# Fitting a helical minibinder to a DUF2577 protein

The surface covered on the target, a DUF2577 domain-containing protein, ran from an N-terminal helix across a largely hydrophobic patch of strands, with charged and polar side chains around its rim. A 66-residue minibinder lay over it as two helices joined by a short loop. All structures and binding outcomes described here were computed, and none was measured in an experiment.

Target sequence: MPNPVEVVKRAAVEAVEAGKPVNILFGTVLSASPLKIQVDQKSIYTSKMLILTRNVTDFEVDMTVNHSTEDKGGGSGAAAYEAHKHAYVGKKTFKVHNALKAGEKVLLIRVQQGKKFVVIDRVKGA

Starting binder: GEELREMIQIAREAAREAKKLLRNLEESKKFSPEERQMVKDILDRNLEDLQRQVARLAEEEAAAAQ

In silico complex, binder last:
Amino acid sequence: MPNPVEVVKRAAVEAVEAGKPVNILFGTVLSASPLKIQVDQKSIYTSKMLILTRNVTDFEVDMTVNHSTEDKGGGSGAAAYEAHKHAYVGKKTFKVHNALKAGEKVLLIRVQQGKKFVVIDRVKGA
Amino acid sequence: GEELREMIQIAREAAREAKKLLRNLEESKKFSPEERQMVKDILDRNLEDLQRQVARLAEEEAAAAQ
Repeated sequence: MPNPVEVVKRAAVEAVEAGKPVNILFGTVLSASPLKIQVDQKSIYTSKMLILTRNVTDFEVDMTVNHSTEDKGGGSGAAAYEAHKHAYVGKKTFKVHNALKAGEKVLLIRVQQGKKFVVIDRVKGA
Repeated sequence: GEELREMIQIAREAAREAKKLLRNLEESKKFSPEERQMVKDILDRNLEDLQRQVARLAEEEAAAAQ
């Protein structure tokens, strides 16, 4: 089973090859603090132009130990994984360390005619 | 304010781009139903996060107005 982010990458490449350009781009993190992402040999974008999501930031989340909700009741994944930390009872605050690091590859959505970029996620394993 | 309107527009544009990508996947025969669902899930997750940012900015504006 391919990595989901790699599937998105393949989908974007396929759209361009089919003559249906999309505003989904790929970039490399040049530095994390200050955040700089290079999208091609000529374009480097800084934090003022980047919209980050939880997938690429450090953030805090309050977890309810009752993780057997229907959305994760028989399944596996990140939610089930966090439920195994049930030593936290009731609502507990967890820090999630997803901040970008230099050298990582990311997917971006170009918006506002190139004035802003939404950083979707990183390509895992790179 | 201006910042809230900008974020709303950004979220709308991102959603439009996601729909375009998903439509292209439906037209392509190179992706399985499982692969199409994977793409949809990633895009939906990120679009939801943008909506959360919009909601946070709206709350901040409402609080500042009080």

Each mutant was built on, and compared with, the best design so far, called the reference. Swaps always refer to binder positions.

## 1. L25W and L43V

In the starting binder, L25 of the first helix rested against target A11, while L43 of the second only grazed target I120. With both swapped, predicted affinity was far lower, and no reliable binding pose emerged. Tryptophan may have been too bulky to fit against the target helix, though its effect could not be separated from the valine's.

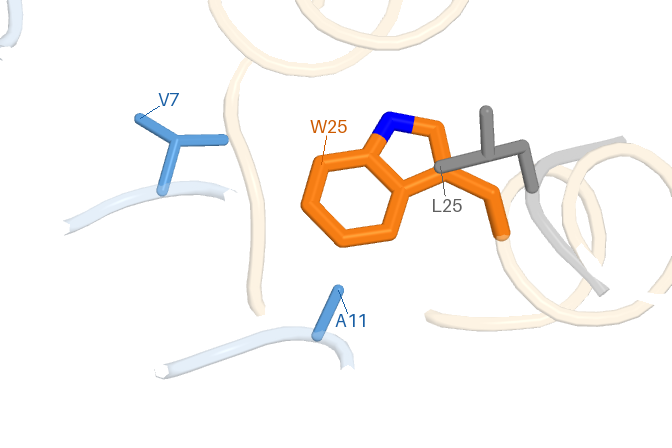
L25W near target V7 and A11, with the old side chain in gray, the new one in orange and target residues in blue. Each close-up shows one of several predicted models, with close polar atoms joined by dashes; only those that persist from model to model count as bonds in the text.

## 2. M7D

Binder M7, early in the first helix, lay against target I51. Aspartate here was expected to reduce affinity sharply. The binder could no longer be placed with confidence, plausibly because a short, charged side chain gives up favorable hydration beside a hydrophobic residue and gets little in return.

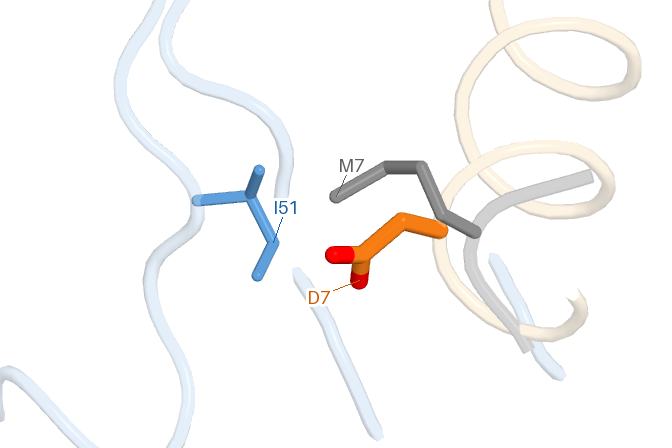
M7D beside target I51.

## 3. N24F and R52W

Binder N24 touched target A15 and K20, and binder R52 sat near another positive charge, target R54. Predicted affinity was higher with the two aromatics, and this mutant became the reference.

F24 spread over target E14, A15 and A18, while W52 leaned on target R54. Binder K20 also gained a hydrogen bond to the backbone of target P21. Broader coverage of the helix, relief of charge repulsion, or both could account for the gain.

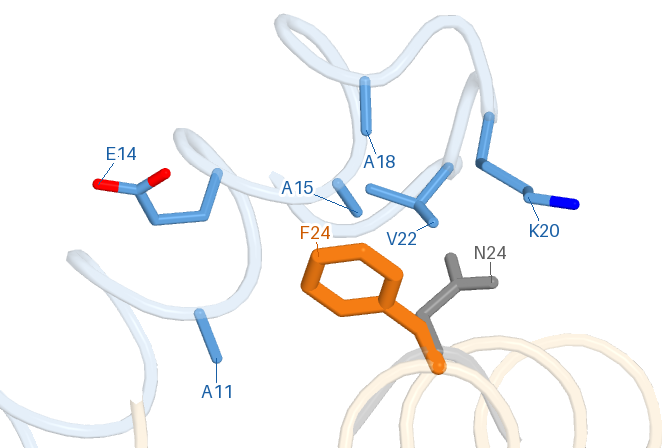
N24F among target A11, E14, A15, A18, K20 and V22.

## 4. F24L and M38I

Leucine replaced the new F24, which covered target E14, A15 and A18, and isoleucine replaced M38, which reached target M1, P2 and P4. The pair was expected to reduce affinity. L24 touched target A11 and A15, and I38 kept target P2 and P4 but lost M1. Both new side chains had less reach, so either may have covered the surface less well.

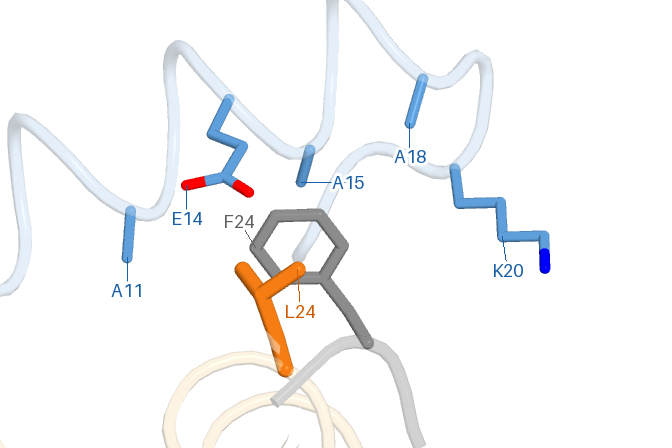
F24L facing target A11, E14, A15, A18 and K20.

## 5. M7I and V39L

Binder M7 contacted target I51, and V39 sat against target V7 and V8. Predicted affinity fell steeply with these swaps, and no dependable pose remained to inspect. Since both preserved hydrophobic character, shape was the likelier problem: isoleucine branches nearer the backbone than methionine, and leucine needs more room than valine.

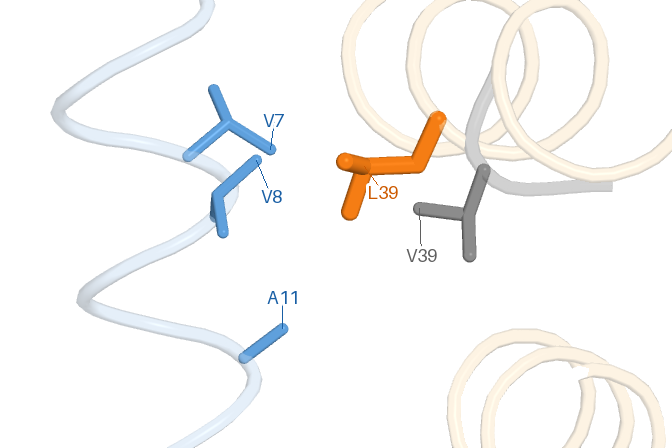
V39L next to target V7, V8 and A11.

## 6. L50M

Binder L50, in the second helix, met target V118. Methionine left predicted affinity essentially unchanged, so the reference stood. M50 made the same contact, suggesting that a longer, more flexible hydrophobe could be accommodated but offered nothing extra.

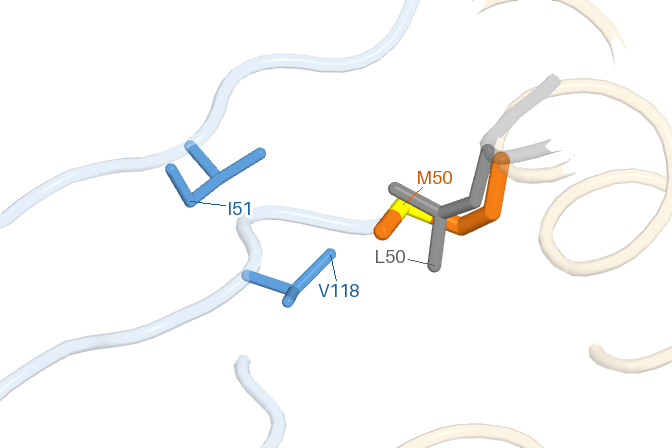
L50M with target I51 and V118.

## 7. A14I and N46G

Binder A14 only brushed target I109 and V111. N46 lay against target I120 and hydrogen-bonded to its backbone, as well as to target T53 and N55. Together the swaps were expected to enhance affinity, and both were carried forward.

I14 engaged target I109, V111 and V118, whereas G46 hardly reached target T53 and I120. Added hydrophobic contact was one possible explanation. Another was that asparagine had crowded the interface, or that its hydrogen bonds had not repaid the cost of burying a polar group.

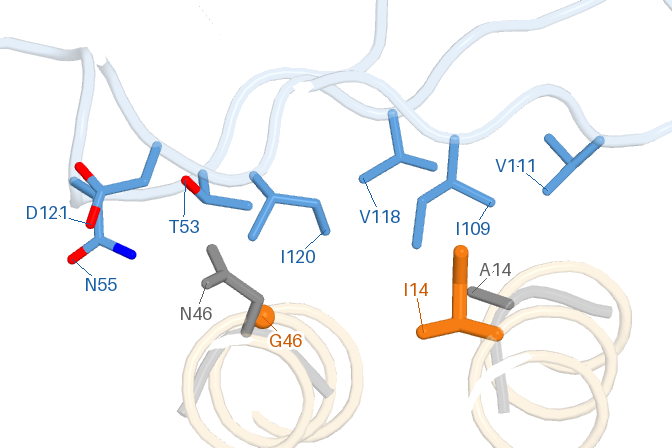
N46G and A14I with target T53, N55, I109, V111, V118, I120 and D121.

## 8. D49A

Binder D49 touched target T53 and R54, forming both a salt bridge with the arginine and a hydrogen bond to its backbone. Predicted affinity was lower with alanine. A49 made only glancing contact with that target loop, so the loss probably reflected removal of a well-placed carboxylate.

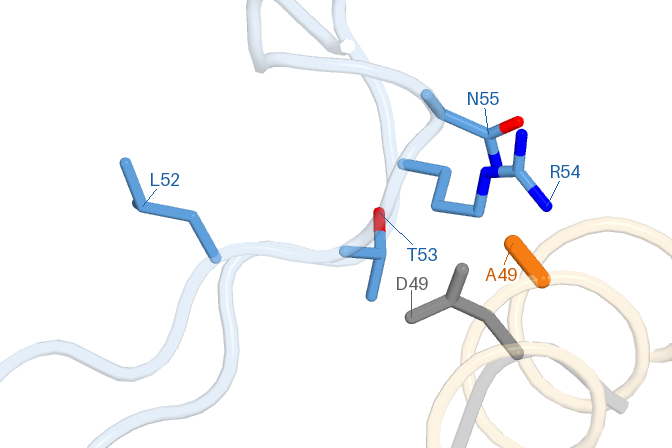
D49A beside target L52, T53, R54 and N55.

## 9. E6M and E48D

Both binder glutamates were peripheral, E6 skimming target Q112 and K116, and E48 skimming target R54. The swaps made no appreciable difference to predicted affinity and were not kept. M6 settled against target K116, while D48 stayed marginal. Extra contact at this edge apparently counted for little.

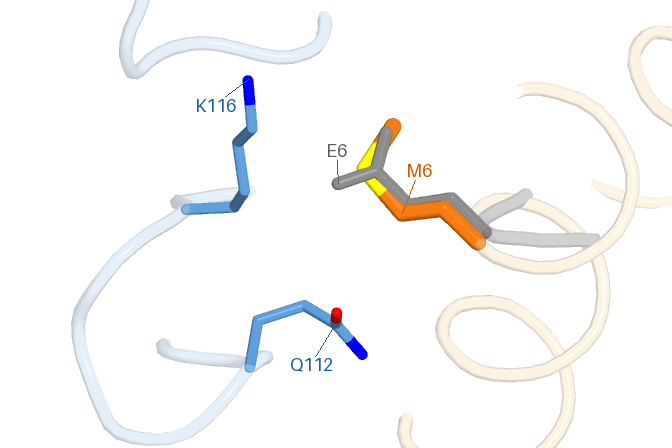
E6M near target Q112 and K116.

## 10. E35N

Binder E35 rested on target V7 and formed a salt bridge with target R10. With asparagine, predicted affinity was about the same, and the reference kept its glutamate. N35 retained the V7 contact without the bridge. That ion pair seemed dispensable, perhaps because water competed well for both charges.

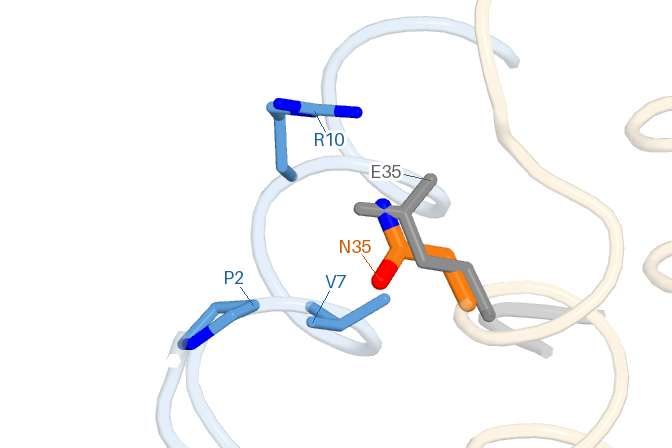
E35N with target P2, V7 and R10.

## 11. F31L

From the binder's connecting loop, F31 lay across target R10, A11 and E14. Swapping it for leucine was expected to reduce affinity. L31 still met target R10 and A11 but no longer reached E14, suggesting that the broad, flat ring covered this helix better than a smaller aliphatic group could.

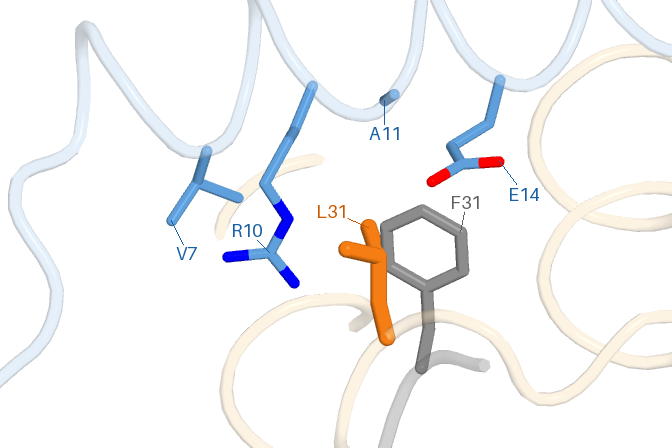
F31L against target V7, R10, A11 and E14.

## 12. E13N and E35I

Binder E13 touched target V111 and hydrogen-bonded to both the backbone and side chain of target Q112; E35 contacted target V7 and R10. Predicted affinity was much lower for the double mutant.

N13 lost the backbone hydrogen bond but kept the other contacts, and I35 stayed on target V7 without the salt bridge. Because losing that bridge had been tolerated in E35N, suspicion fell on the shortened residue 13, although isoleucine at 35 could have carried its own penalty.

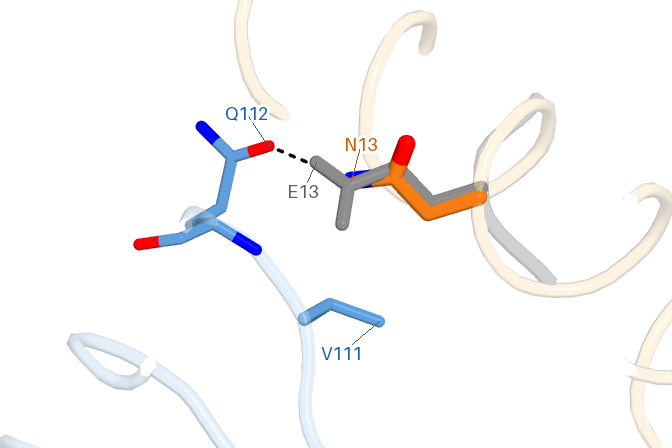
E13N beside target V111 and Q112.

## 13. W52S

Binder W52 lay against target R54. Serine in its place gave a lower predicted affinity. S52 had no persistent target contact, and binder D49 also lost its salt bridge to R54. The indole probably supplied a surface for the arginine and may have held it in position for the aspartate.

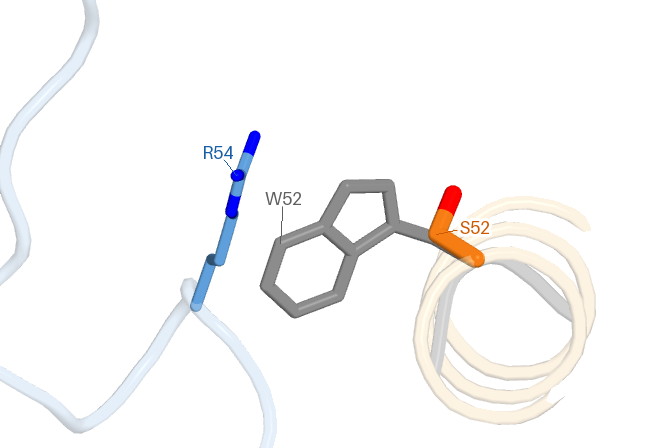
W52S near target R54.

## 14. A11P

The binder's own A11 sat within the first helix and had no lasting contact with the target. Proline was expected to reduce affinity. It made no stable contact either, so the contacts did not explain the result. Lacking a backbone amide hydrogen, proline may have disturbed the helix that presented binder I10 and E13.

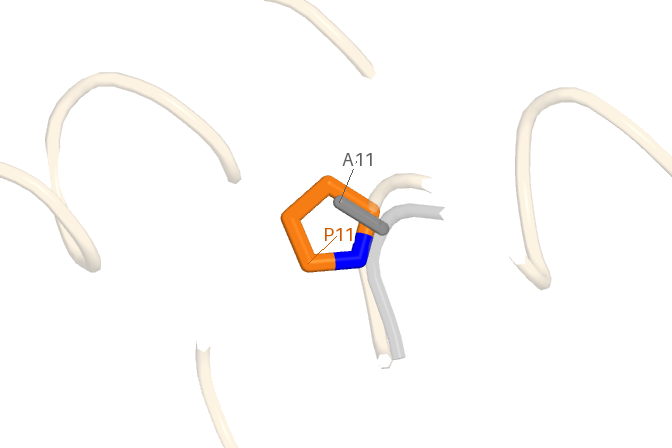
A11P in the binder, with no target residue close enough to be drawn.

## 15. L50I

Binder L50, still against target V118, was swapped for its isomer. Predicted affinity rose, making this mutant the reference. I50 kept the V118 contact, while binder I10 lost touch with target I51 and binder I14 with target V111. These contacts offered no clear explanation, though branching near the backbone may have suited the site better than the shape of leucine or methionine.

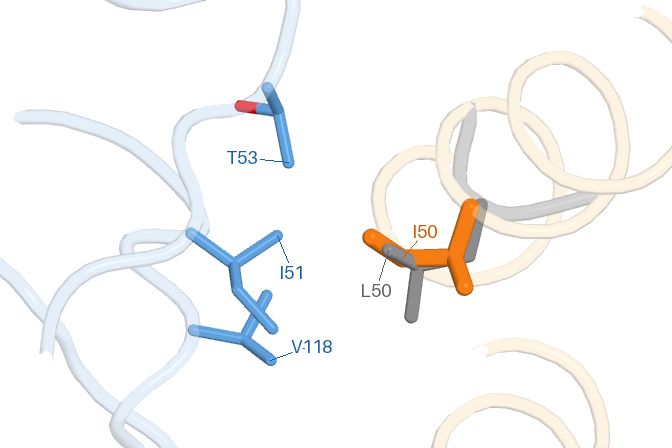
L50I among target I51, T53 and V118.

## 16. I50L and W52R

Binder I50 on target V118 and W52 on target R54 were both returned to their starting identities. The result was a lower predicted affinity. L50 still touched V118, but R52 brought positive charge up against R54, and binder D49 lost its salt bridge and backbone hydrogen bond to that arginine. Leucine had already compared unfavorably with isoleucine, and repulsion plausibly added to the cost.

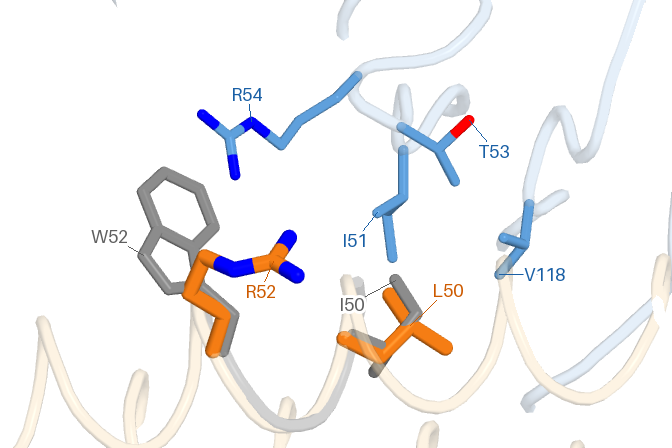
I50L and W52R with target I51, T53, R54 and V118.

## 17. I14A

Binder I14 now contacted target I109 and V118. Restoring alanine was expected to enhance affinity, and the swap was adopted. A14 touched only target I109, while binder I10 regained target I51 and binder E17 regained I109, although some contacts elsewhere were lost.

A small residue may have let the first helix seat better. This also pointed to N46G as the useful swap in mutant 7, but glycine was never tested alone, and I50 could have changed the room available at position 14.

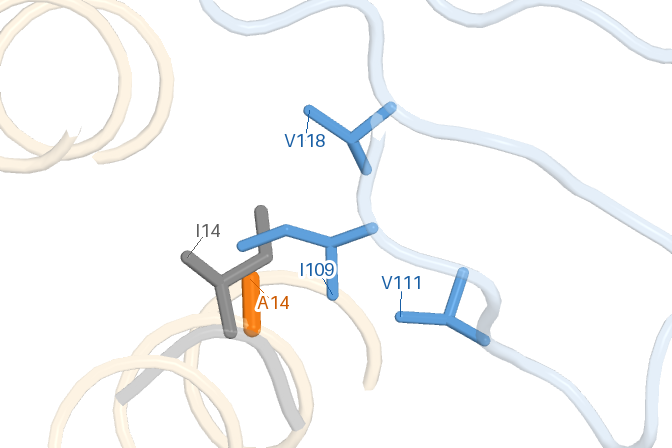
I14A facing target I109, V111 and V118.

## 18. A14Y and E34K

Binder A14 sat on target I109, and E34 on target P2. Predicted affinity dropped when both were swapped. Y14 reached target I109, V118 and I120, K34 merely grazed target M1, and binder I42 lost target L107. The tyrosine may have propped the surfaces apart despite its own added contacts, though the charge reversal could also have contributed.

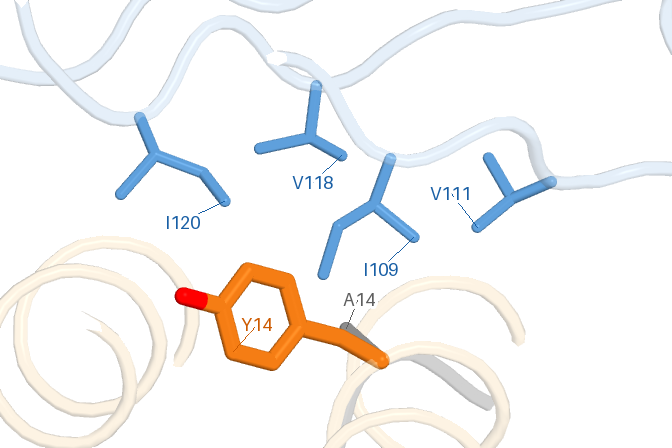
A14Y with target I109, V111, V118 and I120.

## 19. E13K and I42G

Binder E13 touched target V111 and hydrogen-bonded to target Q112, while I42 nestled against target L107 and V123. These swaps were expected to reduce affinity greatly, and no credible bound arrangement was found. Lysine's side chain cannot accept hydrogen bonds as glutamate's does, and glycine removes hydrophobic bulk while loosening a helix. Either might have been enough.

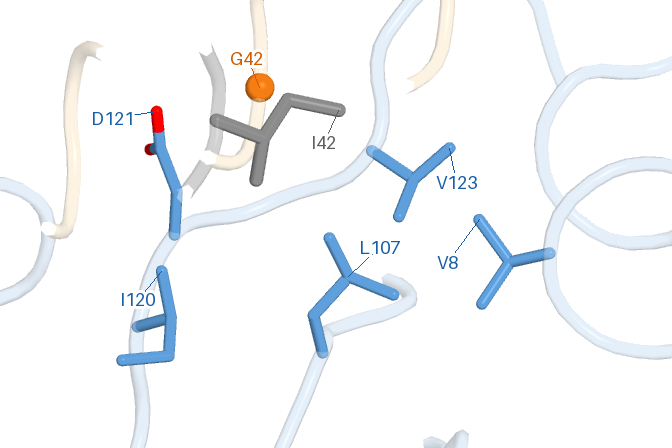
I42G among target V8, L107, I120, D121 and V123.

## What this target wants from a binder

The best design was mutant 17, which differed from the start by N24F, N46G, L50I and R52W. Its predicted affinity was far higher than the starting binder's, and its interface was modelled with confidence.

Final sequence: GEELREMIQIAREAAREAKKLLRFLEESKKFSPEERQMVKDILDRGLEDIQWQVARLAEEEAAAAQ

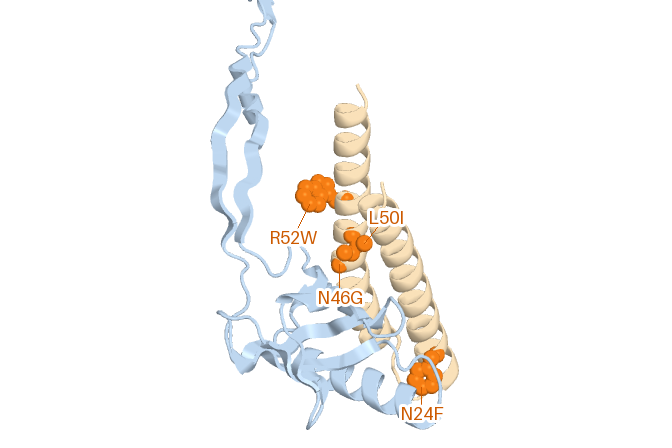
The whole final complex, with the target in pale blue, the binder in pale orange and side chains that differ from the start as orange spheres.

Along the target's N-terminal helix, the predictions favored phenylalanine at binder position 31 and, on evidence from paired swaps, at 24. Over the strands they favored fit above bulk: alanine at 14 against target I109 and isoleucine at 50 against target V118, probably helped by glycine at 46 and a hydrophobic I42.

At the rim, the preferred partners for target R54 were an aspartate at 49 and a tryptophan at 52. Glutamate at 13, long enough to reach the backbone of target Q112, also appeared valuable, though it was never changed alone. Binder positions 6, 35 and 48 tolerated some variation.

The predictions argued against aspartate in place of binder M7, proline within the first helix, and trimming binder F31, D49 or W52. Bulk at 14 and positive charge at 52 also looked unfavorable. Even hydrophobic swaps called for care, since the pairs that enlarged binder L25 or V39 both sharply lowered predicted affinity.